# Nanobody design against a YCII-related domain-containing protein from Acidobacteriaceae

Target sequence: MPPTRPRAENIPRNLKPYFIALFRAGERWNQTEGAEDLPAQQLTFLRTQFEAGVYRAAGPITDGGPISAMAIIEADSLEAAKSVAAQDPAVVAARLVVEVHTALLPALDAVRAEY

Starting nanobody (VHH), numbered sequentially: EVQLQASGGGLVQAGGSLRLSCAASGRDFINVVMAWFRQAPGKEREFVTAIRWGDGSTSYTDSVKGRFTISRDNAKNTVYLEMNSLKPEDTAVYYCATQAYDLGRGVSFFGNWPYWGQGTQVTVSS

In silico complex, binder last:
């Protein structure tokens, strides 16, 4: 008869696959040429990916270290996640470079920030 | 929103020195990277130097390495640019810029420079 062991209380047990994109300064991180429309283009890209349910979260990493931002991506494969992240206008312009990793998280719901 | 105030420019002889400063102000913002850019008349704005707020690491364009030093005062949200051995080629309007996040504004994370100061003129005569 195996002994009964205590369980950690309230630990989620239903992990779901996601992809984590990490963004770093790209080769052209310090250029300003041709950049007037990039902020709006990136925000439009982000809105599209959020509305499609492909990006589940995204934002800057503000600790002043080498990783600039992250995104959590829901996609059918690592290659699909890499392909979507590579379409970010700042990545296309080489202002950022992105690496994508597999991860398991509890299922994410929509998050609402309030002031 | 985040506002940047640059100062310290002027006229100096070649071989001379200047110290620029740039203070960031505003309510509820997080400063991540501060930088200096410069623009000579008729030319594109170019990167000079930057400092990361988290670890203090610095970057310099090749033409200023060994002559210019960026430093920071985190408590004052201020950067300094010490410029030594100035050359006529350094003549430009110097702009400070920051990658900062204003908590009352929408967020972009693409590594652009959303906040810029007005600039300060540096003129180096031969």
């Amino acid at each position: 008869m195996p002994p009964t062991r205590p369980r950690a209380e309230n630990i989620p047990r239903n992990l779901k696959p996601y992809f984590i994109a990490l963004f770093r300064a790209g080769e052209r991180w310090n250029q300003t040429e041709g950049a007037e429309d990039l902020p709006a283009q990136q925000l439009t890209f982000l809105r599209t990916q959020f509305e499609a349910g492909v990006y589940r979260a995204a934002g800057p990493i503000t600790d002043g270290g080498p990783i600039s931002a992250m995104a959590i991506i829901e996609a059918d494969s690592l290659e699909a996640a890499k392909s979507v992240a590579a379409q970010d206008p700042a990545v296309v312009a080489a202002r950022l470079v992105v690496e994508v990793h597999t991860a398991l998280l509890p299922a994410l719901d929509a998050v609402r920030a309030e002031y | 929103e985040v506002q940047l105030q640059a100062s310290g420019g002027g006229l100096v002889q070649a071989g001379g020195s200047l110290r620029l400063s740039c203070a960031a102000s505003g309510r509820d913002f997080i400063n991540v990277v501060m930088a200096w850019f410069r623009q000579a008349p008729g030319k594109e704005r170019e990167f000079v130097t930057a400092i990361r707020w988290g670890d203090g690491s610095t970057s310099y364009t090749d033409s200023v390495k060994g002559r210019f030093t960026i430093s920071r005062d985190n408590a004052k949200n201020t950067v300094y640019l010490e410029m030594n051995s100035l050359k006529p080629e350094d003549t430009a309007v110097y702009y400070c810029a920051t990658q900062a996040y204003d908590l009352g504004r929408g967020v972009s994370f693409f590594g652009n420079w959303p906040y810029w100061g007005q600039g300060t003129q540096v003129t180096v005569s031969s």

All structures and mutation effects described here come from computation, and none has been measured.

## Mutant 1: Q99E

The Q99E variant is predicted to lose much of the starting design's affinity. Binder Q99, in CDR3, has no stable target contact, and the variant cannot be placed confidently on the target. The mutation adds a negative charge, but the contacts do not explain the loss.

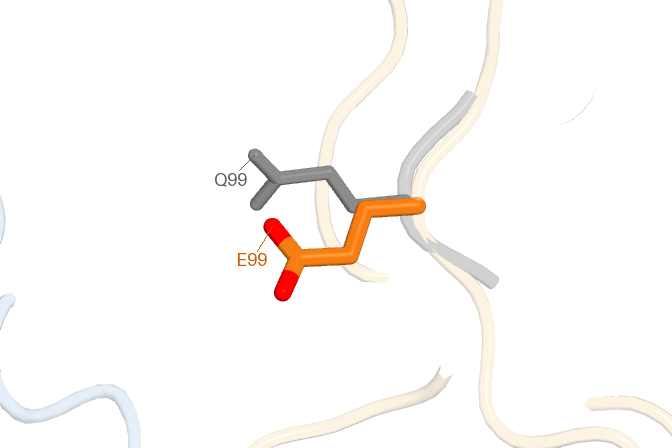
Q99E laid onto the earlier pose, with the old side chain gray and the new one orange; target residues, blue in close-ups, are too distant to appear here. In every panel, a dashed line is a polar contact in that particular model; a bond that most other predictions lack is treated as absent in the text.

## Mutant 2: A50Y+R52T+S108N

The binder bearing A50Y+R52T+S108N falls far short of the running best in predicted binding and has no reliable pose. In CDR2, threonine is probably too short to replace the hydrogen bond from R52 to the target's G65 backbone, while tyrosine at 50 may crowd target W29. Binder S108 only grazes target Q42 and L43. Any of these mutations could be responsible.

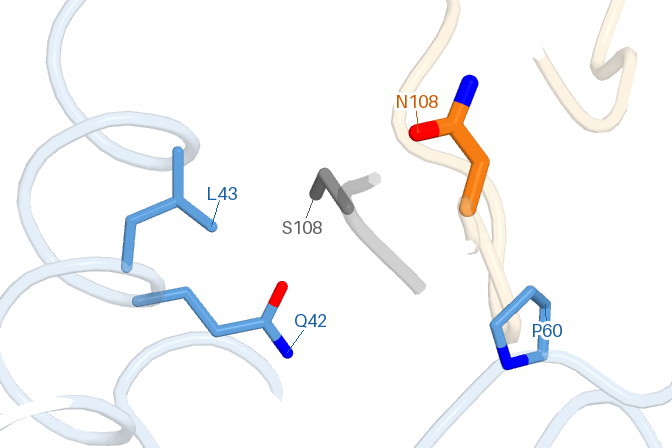
S108N laid onto the earlier pose, with target Q42, L43 and P60.

## Mutant 3: V32N+G54S+V107L

With V32N+G54S+V107L in place, modelled binding is much weaker, and the pose is uncertain. Binder V32, in CDR1, rests against target T62, a contact that may not suit a polar amide. The other mutations enlarge residues at the edge of contact: binder G54 by target D63 and G64, and binder V107 by target L43.

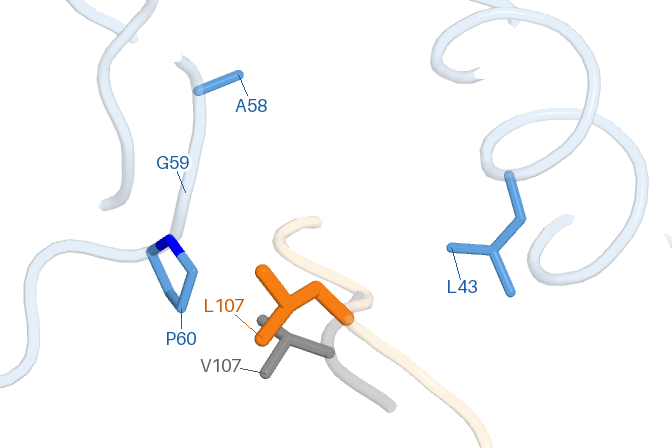
V107L with target L43, A58, G59 and P60.

## Mutant 4: G54R+S59L+Y101R

Incorporating G54R+S59L+Y101R is expected to reduce affinity sharply, and no dependable pose emerges. Binder Y101 lies against target P60 and T62, and a flexible, charged arginine may replace its ring poorly. Binder G54 and S59, which brush target D63/G64 and W29 respectively, also gain bulk, so the cause remains open.

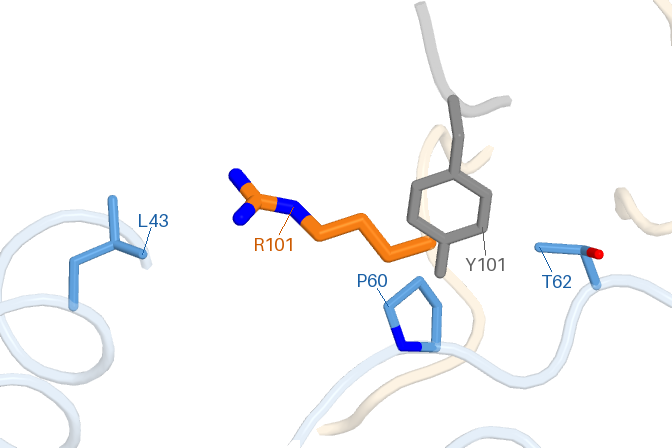
Y101R laid onto the earlier pose, with target L43, P60 and T62.

## Mutant 5: G54S+Y101W+F110I

The G54S+Y101W+F110I variant is predicted to lose a great deal of affinity and has no settled position on the target. Binder F110 fits among target L38, P39, Q42, A90 and L96, a largely nonpolar pocket that isoleucine may underfill. The larger residues at binder positions 54 and 101 could also contribute.

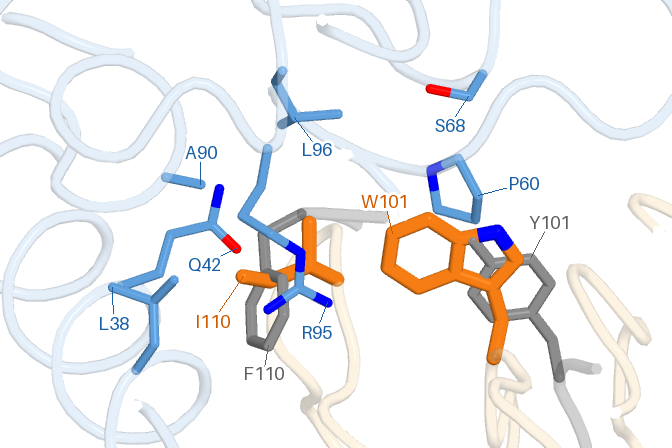
F110I and Y101W with target L38, Q42, P60, S68, A90, R95 and L96.

## Mutant 6: W113K

The binder bearing W113K badly underperforms the running best in the prediction, with no trustworthy pose. Binder W113, in CDR3, packs against target W29. Lysine brings a charge and lacks the broad aromatic face, which suggests that this tryptophan pairing helps anchor the complex.

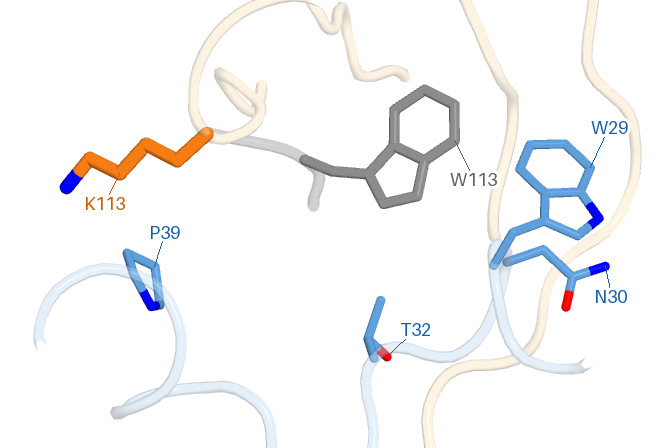
W113K laid onto the earlier pose, with target W29, N30, T32 and P39.

## Mutant 7: R52Y+F110S

With R52Y+F110S in place, predicted binding is far weaker and the binder's placement is unclear. Binder R52 gives up the side chain that hydrogen-bonds to the target's G65 backbone. A small, polar serine at 110 would leave the pocket around target L38, A90 and L96 mostly empty. Either change could account for the drop.

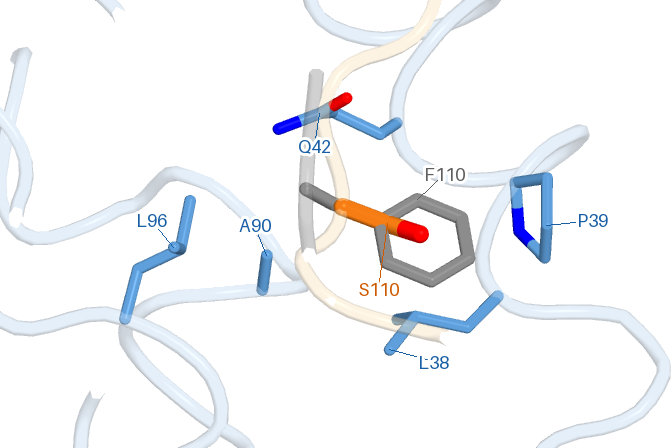
F110S with target L38, P39, Q42, A90 and L96.

## Mutant 8: R105K+G106P+S108P

Incorporating R105K+G106P+S108P is expected to boost affinity, and this mutant becomes the running best. Where binder S108 only skimmed target Q42 and L43, P108 packs against both and against P39. Binder positions 105 and 106 still make no steady contact, and the backbone hydrogen bond from binder F110 to target Q42 disappears. The prolines may stiffen CDR3 in a shape that suits the target helix, though no mutation is tested alone.

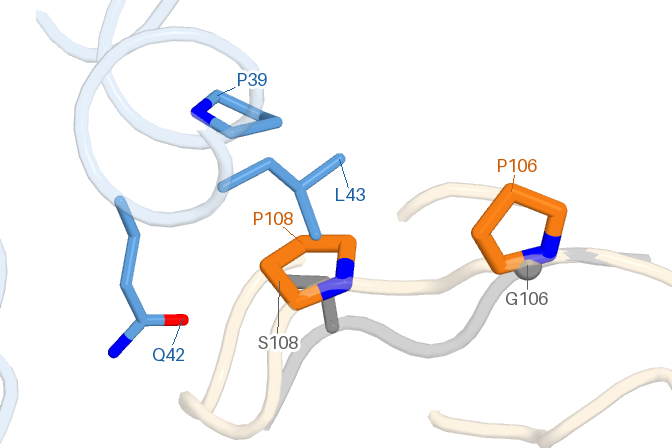
S108P and G106P with target P39, Q42 and L43.

## Mutant 9: W113Y

The W113Y variant is predicted to bind far more weakly than the running best and yields no convincing pose. Tyrosine keeps an aromatic ring at the position facing target W29, yet it fares poorly, as lysine does. The site appears to need tryptophan's larger indole.

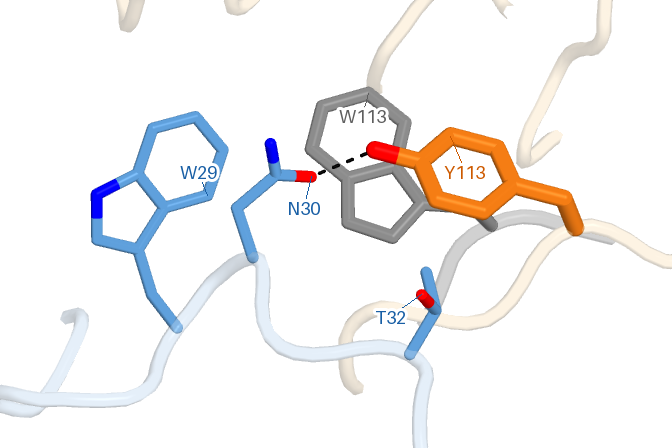
W113Y with target W29, N30 and T32.

## Mutant 10: I30R+A50P+P108A

The binder bearing I30R+A50P+P108A trails the running best by a wide margin in modelled binding, and its pose is unresolved. Arginine puts a charge where binder I30 meets target T62, and alanine removes the ring that binder P108 sets against target P39, Q42 and L43. Proline at binder position 50, near target W29, could also distort the strand there.

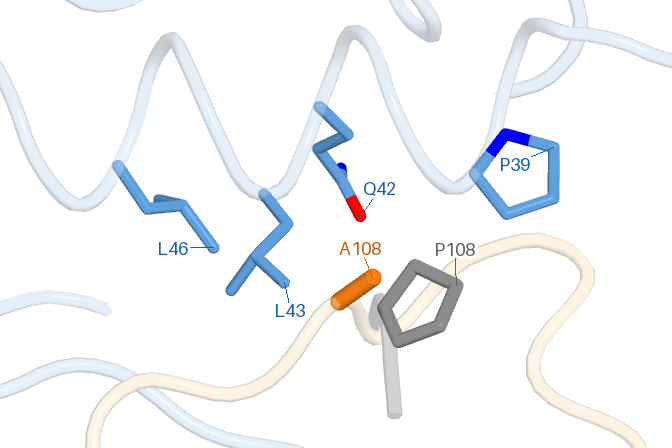
P108A with target P39, Q42, L43 and L46.

## Mutant 11: R52I+F110I

With R52I+F110I in place, computed binding is much weaker and no firm pose is found. Binder R52 hydrogen-bonds to the target's G65 backbone and lies along P66, and isoleucine's side chain cannot donate that bond. Binder F110, whose pocket now includes target R95, again loses its ring. Both positions look sensitive, but neither is changed alone.

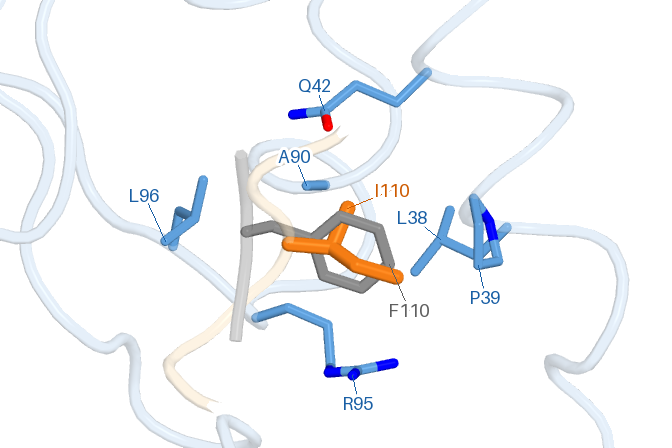
F110I with target L38, P39, Q42, A90, R95 and L96.

## Mutant 12: W53L

Incorporating W53L is predicted to raise affinity, and the mutation is carried forward. Tryptophan and leucine alike make only glancing contact with target G64. Nearby, binder D55 gains a main-chain hydrogen bond with the G64 backbone, while binder F109 stops packing on target Q42. The benefit is probably indirect, with the smaller side chain letting CDR2 settle against the target loop.

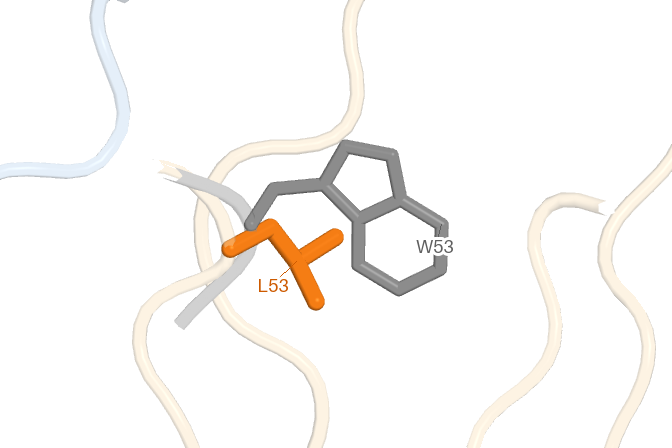
W53L, with no target residue near enough to be drawn.

## Mutant 13: D28N+Q99E+P114D

The D28N+Q99E+P114D variant is expected to gain affinity and takes over as the running best. Binder Q99 by now grazes target W29, and E99 instead forms a salt bridge with target R95. Binder positions 28 and 114 have no steady contact before or after. Binder V32, P106 and F109 pick up packing on target G64, L43 and Q42 respectively, while the D55 bond to target G64 is lost.

The salt bridge is a plausible contributor. However, Q99E alone is strongly unfavorable in the starting design, so its value seems to depend on the accompanying or earlier mutations.

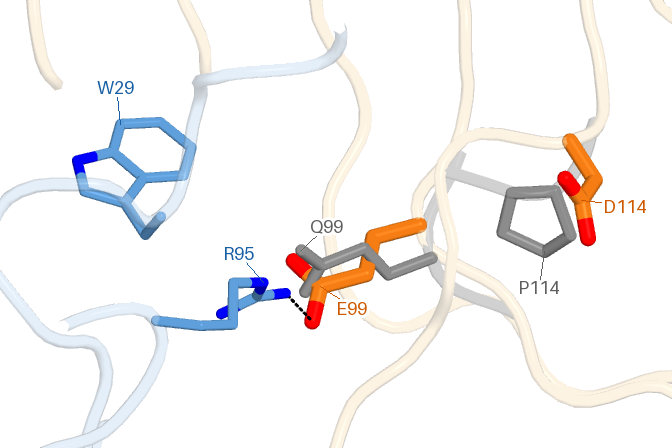
Q99E and P114D with target W29 and R95.

## Mutant 14: V32A+N112D

The binder bearing V32A+N112D performs far below the running best in predicted binding. Binder V32 packs on target T62 and G64, whereas alanine only just reaches G64. Binder N112 sits against target P39, and aspartate loosens that contact while adding a charge. Lost packing at 32 is a plausible cause, but the new charge may matter too.

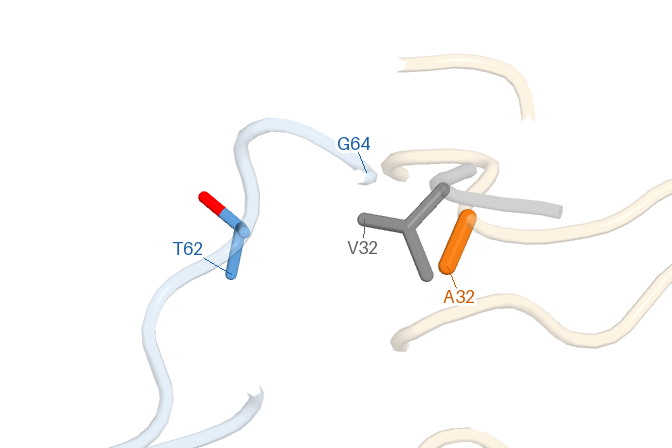
V32A with target T62 and G64.

## Mutant 15: Y101W+F109M+N112I

With Y101W+F109M+N112I in place, modelled binding is far weaker, although most contacts survive. Binder W101 still meets target P60 and T62, and I112 still meets target P39. Binder M109 keeps phenylalanine's contacts with target F23, L46, A58, G59 and A69 and the backbone hydrogen bond to Q42, but no longer packs on Q42. Binder P106 and P108 also come off target L43, and V107 off target P60, suggesting that CDR3 as a whole sits less snugly.

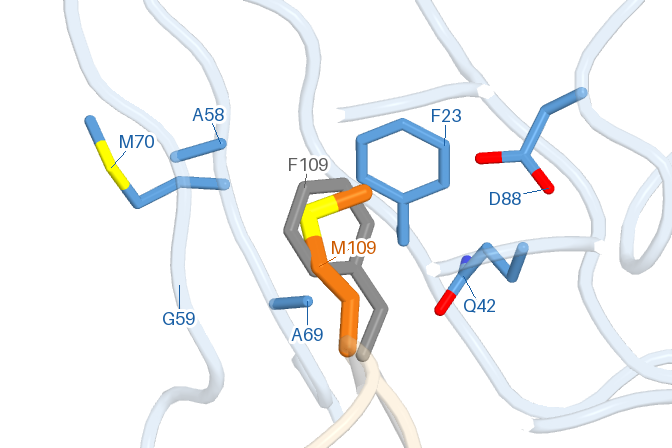
F109M with target F23, Q42, A58, G59, A69, M70 and D88.

## Mutant 16: F109W

Incorporating F109W is predicted to cut affinity steeply. Tryptophan retains the contacts of binder F109 and also reaches target Y55 and P60. However, the salt bridge from binder E99 to target R95 is lost, as is the packing of binder V107 on target P60. The larger ring seems to displace the rest of CDR3, costing more than it adds.

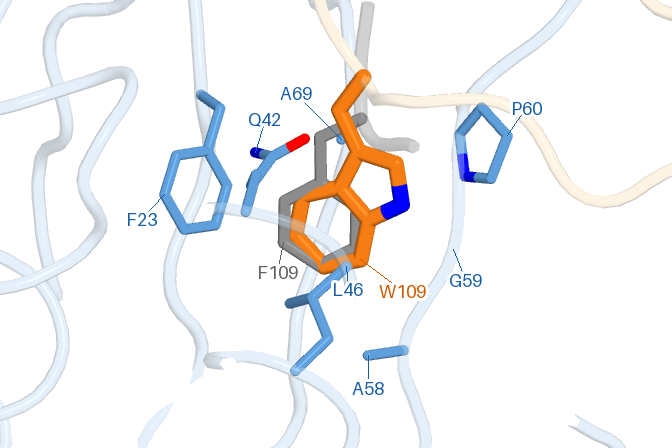
F109W with target F23, Q42, L46, A58, G59, P60 and A69.

## Mutant 17: V33R+N112S

The V33R+N112S variant is predicted to gain affinity, and both mutations are kept. In CDR1, binder V33 hardly reaches target W29, whereas the longer R33 packs against it. Arginine suits an aromatic partner because its chain and flat, charged tip can lie along the ring. Binder S112 gives up the contact of N112 with target P39, so that contact appears dispensable here. The gain cannot be assigned to either mutation alone.

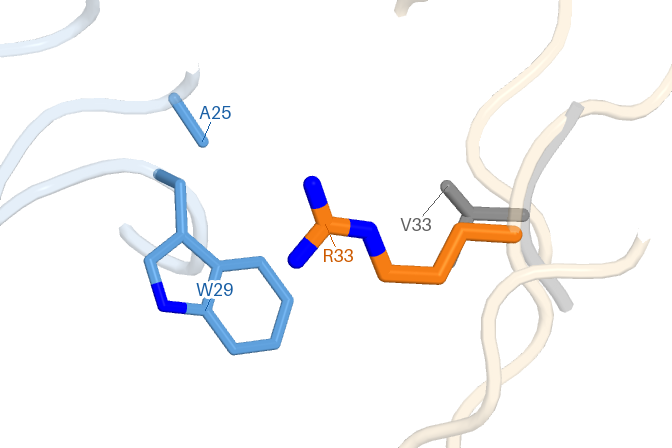
V33R with target A25 and W29.

## Best design

Mutant 17 is the best overall, with a confidently modelled interface and much stronger predicted binding than the start. It carries D28N+V33R+W53L+Q99E+R105K+G106P+S108P+N112S+P114D.

Final sequence: EVQLQASGGGLVQAGGSLRLSCAASGRNFINVRMAWFRQAPGKEREFVTAIRLGDGSTSYTDSVKGRFTISRDNAKNTVYLEMNSLKPEDTAVYYCATEAYDLGKPVPFFGSWDYWGQGTQVTVSS

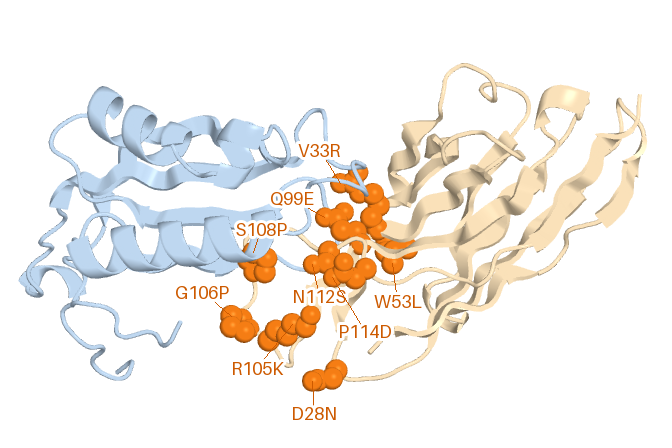
The final complex, with the target pale blue, the binder pale orange and the side chains that differ from the start as orange spheres.

## What the target wants from a binder

The predictions favor a CDR3 with closely fitted aromatic side chains. Binder F109 occupies the site around target F23, L46, A58, G59 and A69, and F110 the pocket around target L38, P39, A90 and L96. Target W29 favors tryptophan at binder position 113 and is also flanked by binder R33, F47 and A50. Binder framework residues F37 and W116 cover target T32.

Along target residues P60 to P66, the favored design keeps nonpolar I30 and V32, aromatic Y101, a long R52 and a small G54 whose backbone bonds to target G64. Leucine is preferred to tryptophan at binder position 53. Prolines at 106 and 108 suit the helix around target L43, and binder E99 can pair with target R95, though only in the right sequence context.

The clearest changes to avoid are lysine or tyrosine at binder position 113 and tryptophan at 109. Replacing binder V32, R52, G54, Y101 or F110 also looks risky, although that evidence comes only from combined mutations.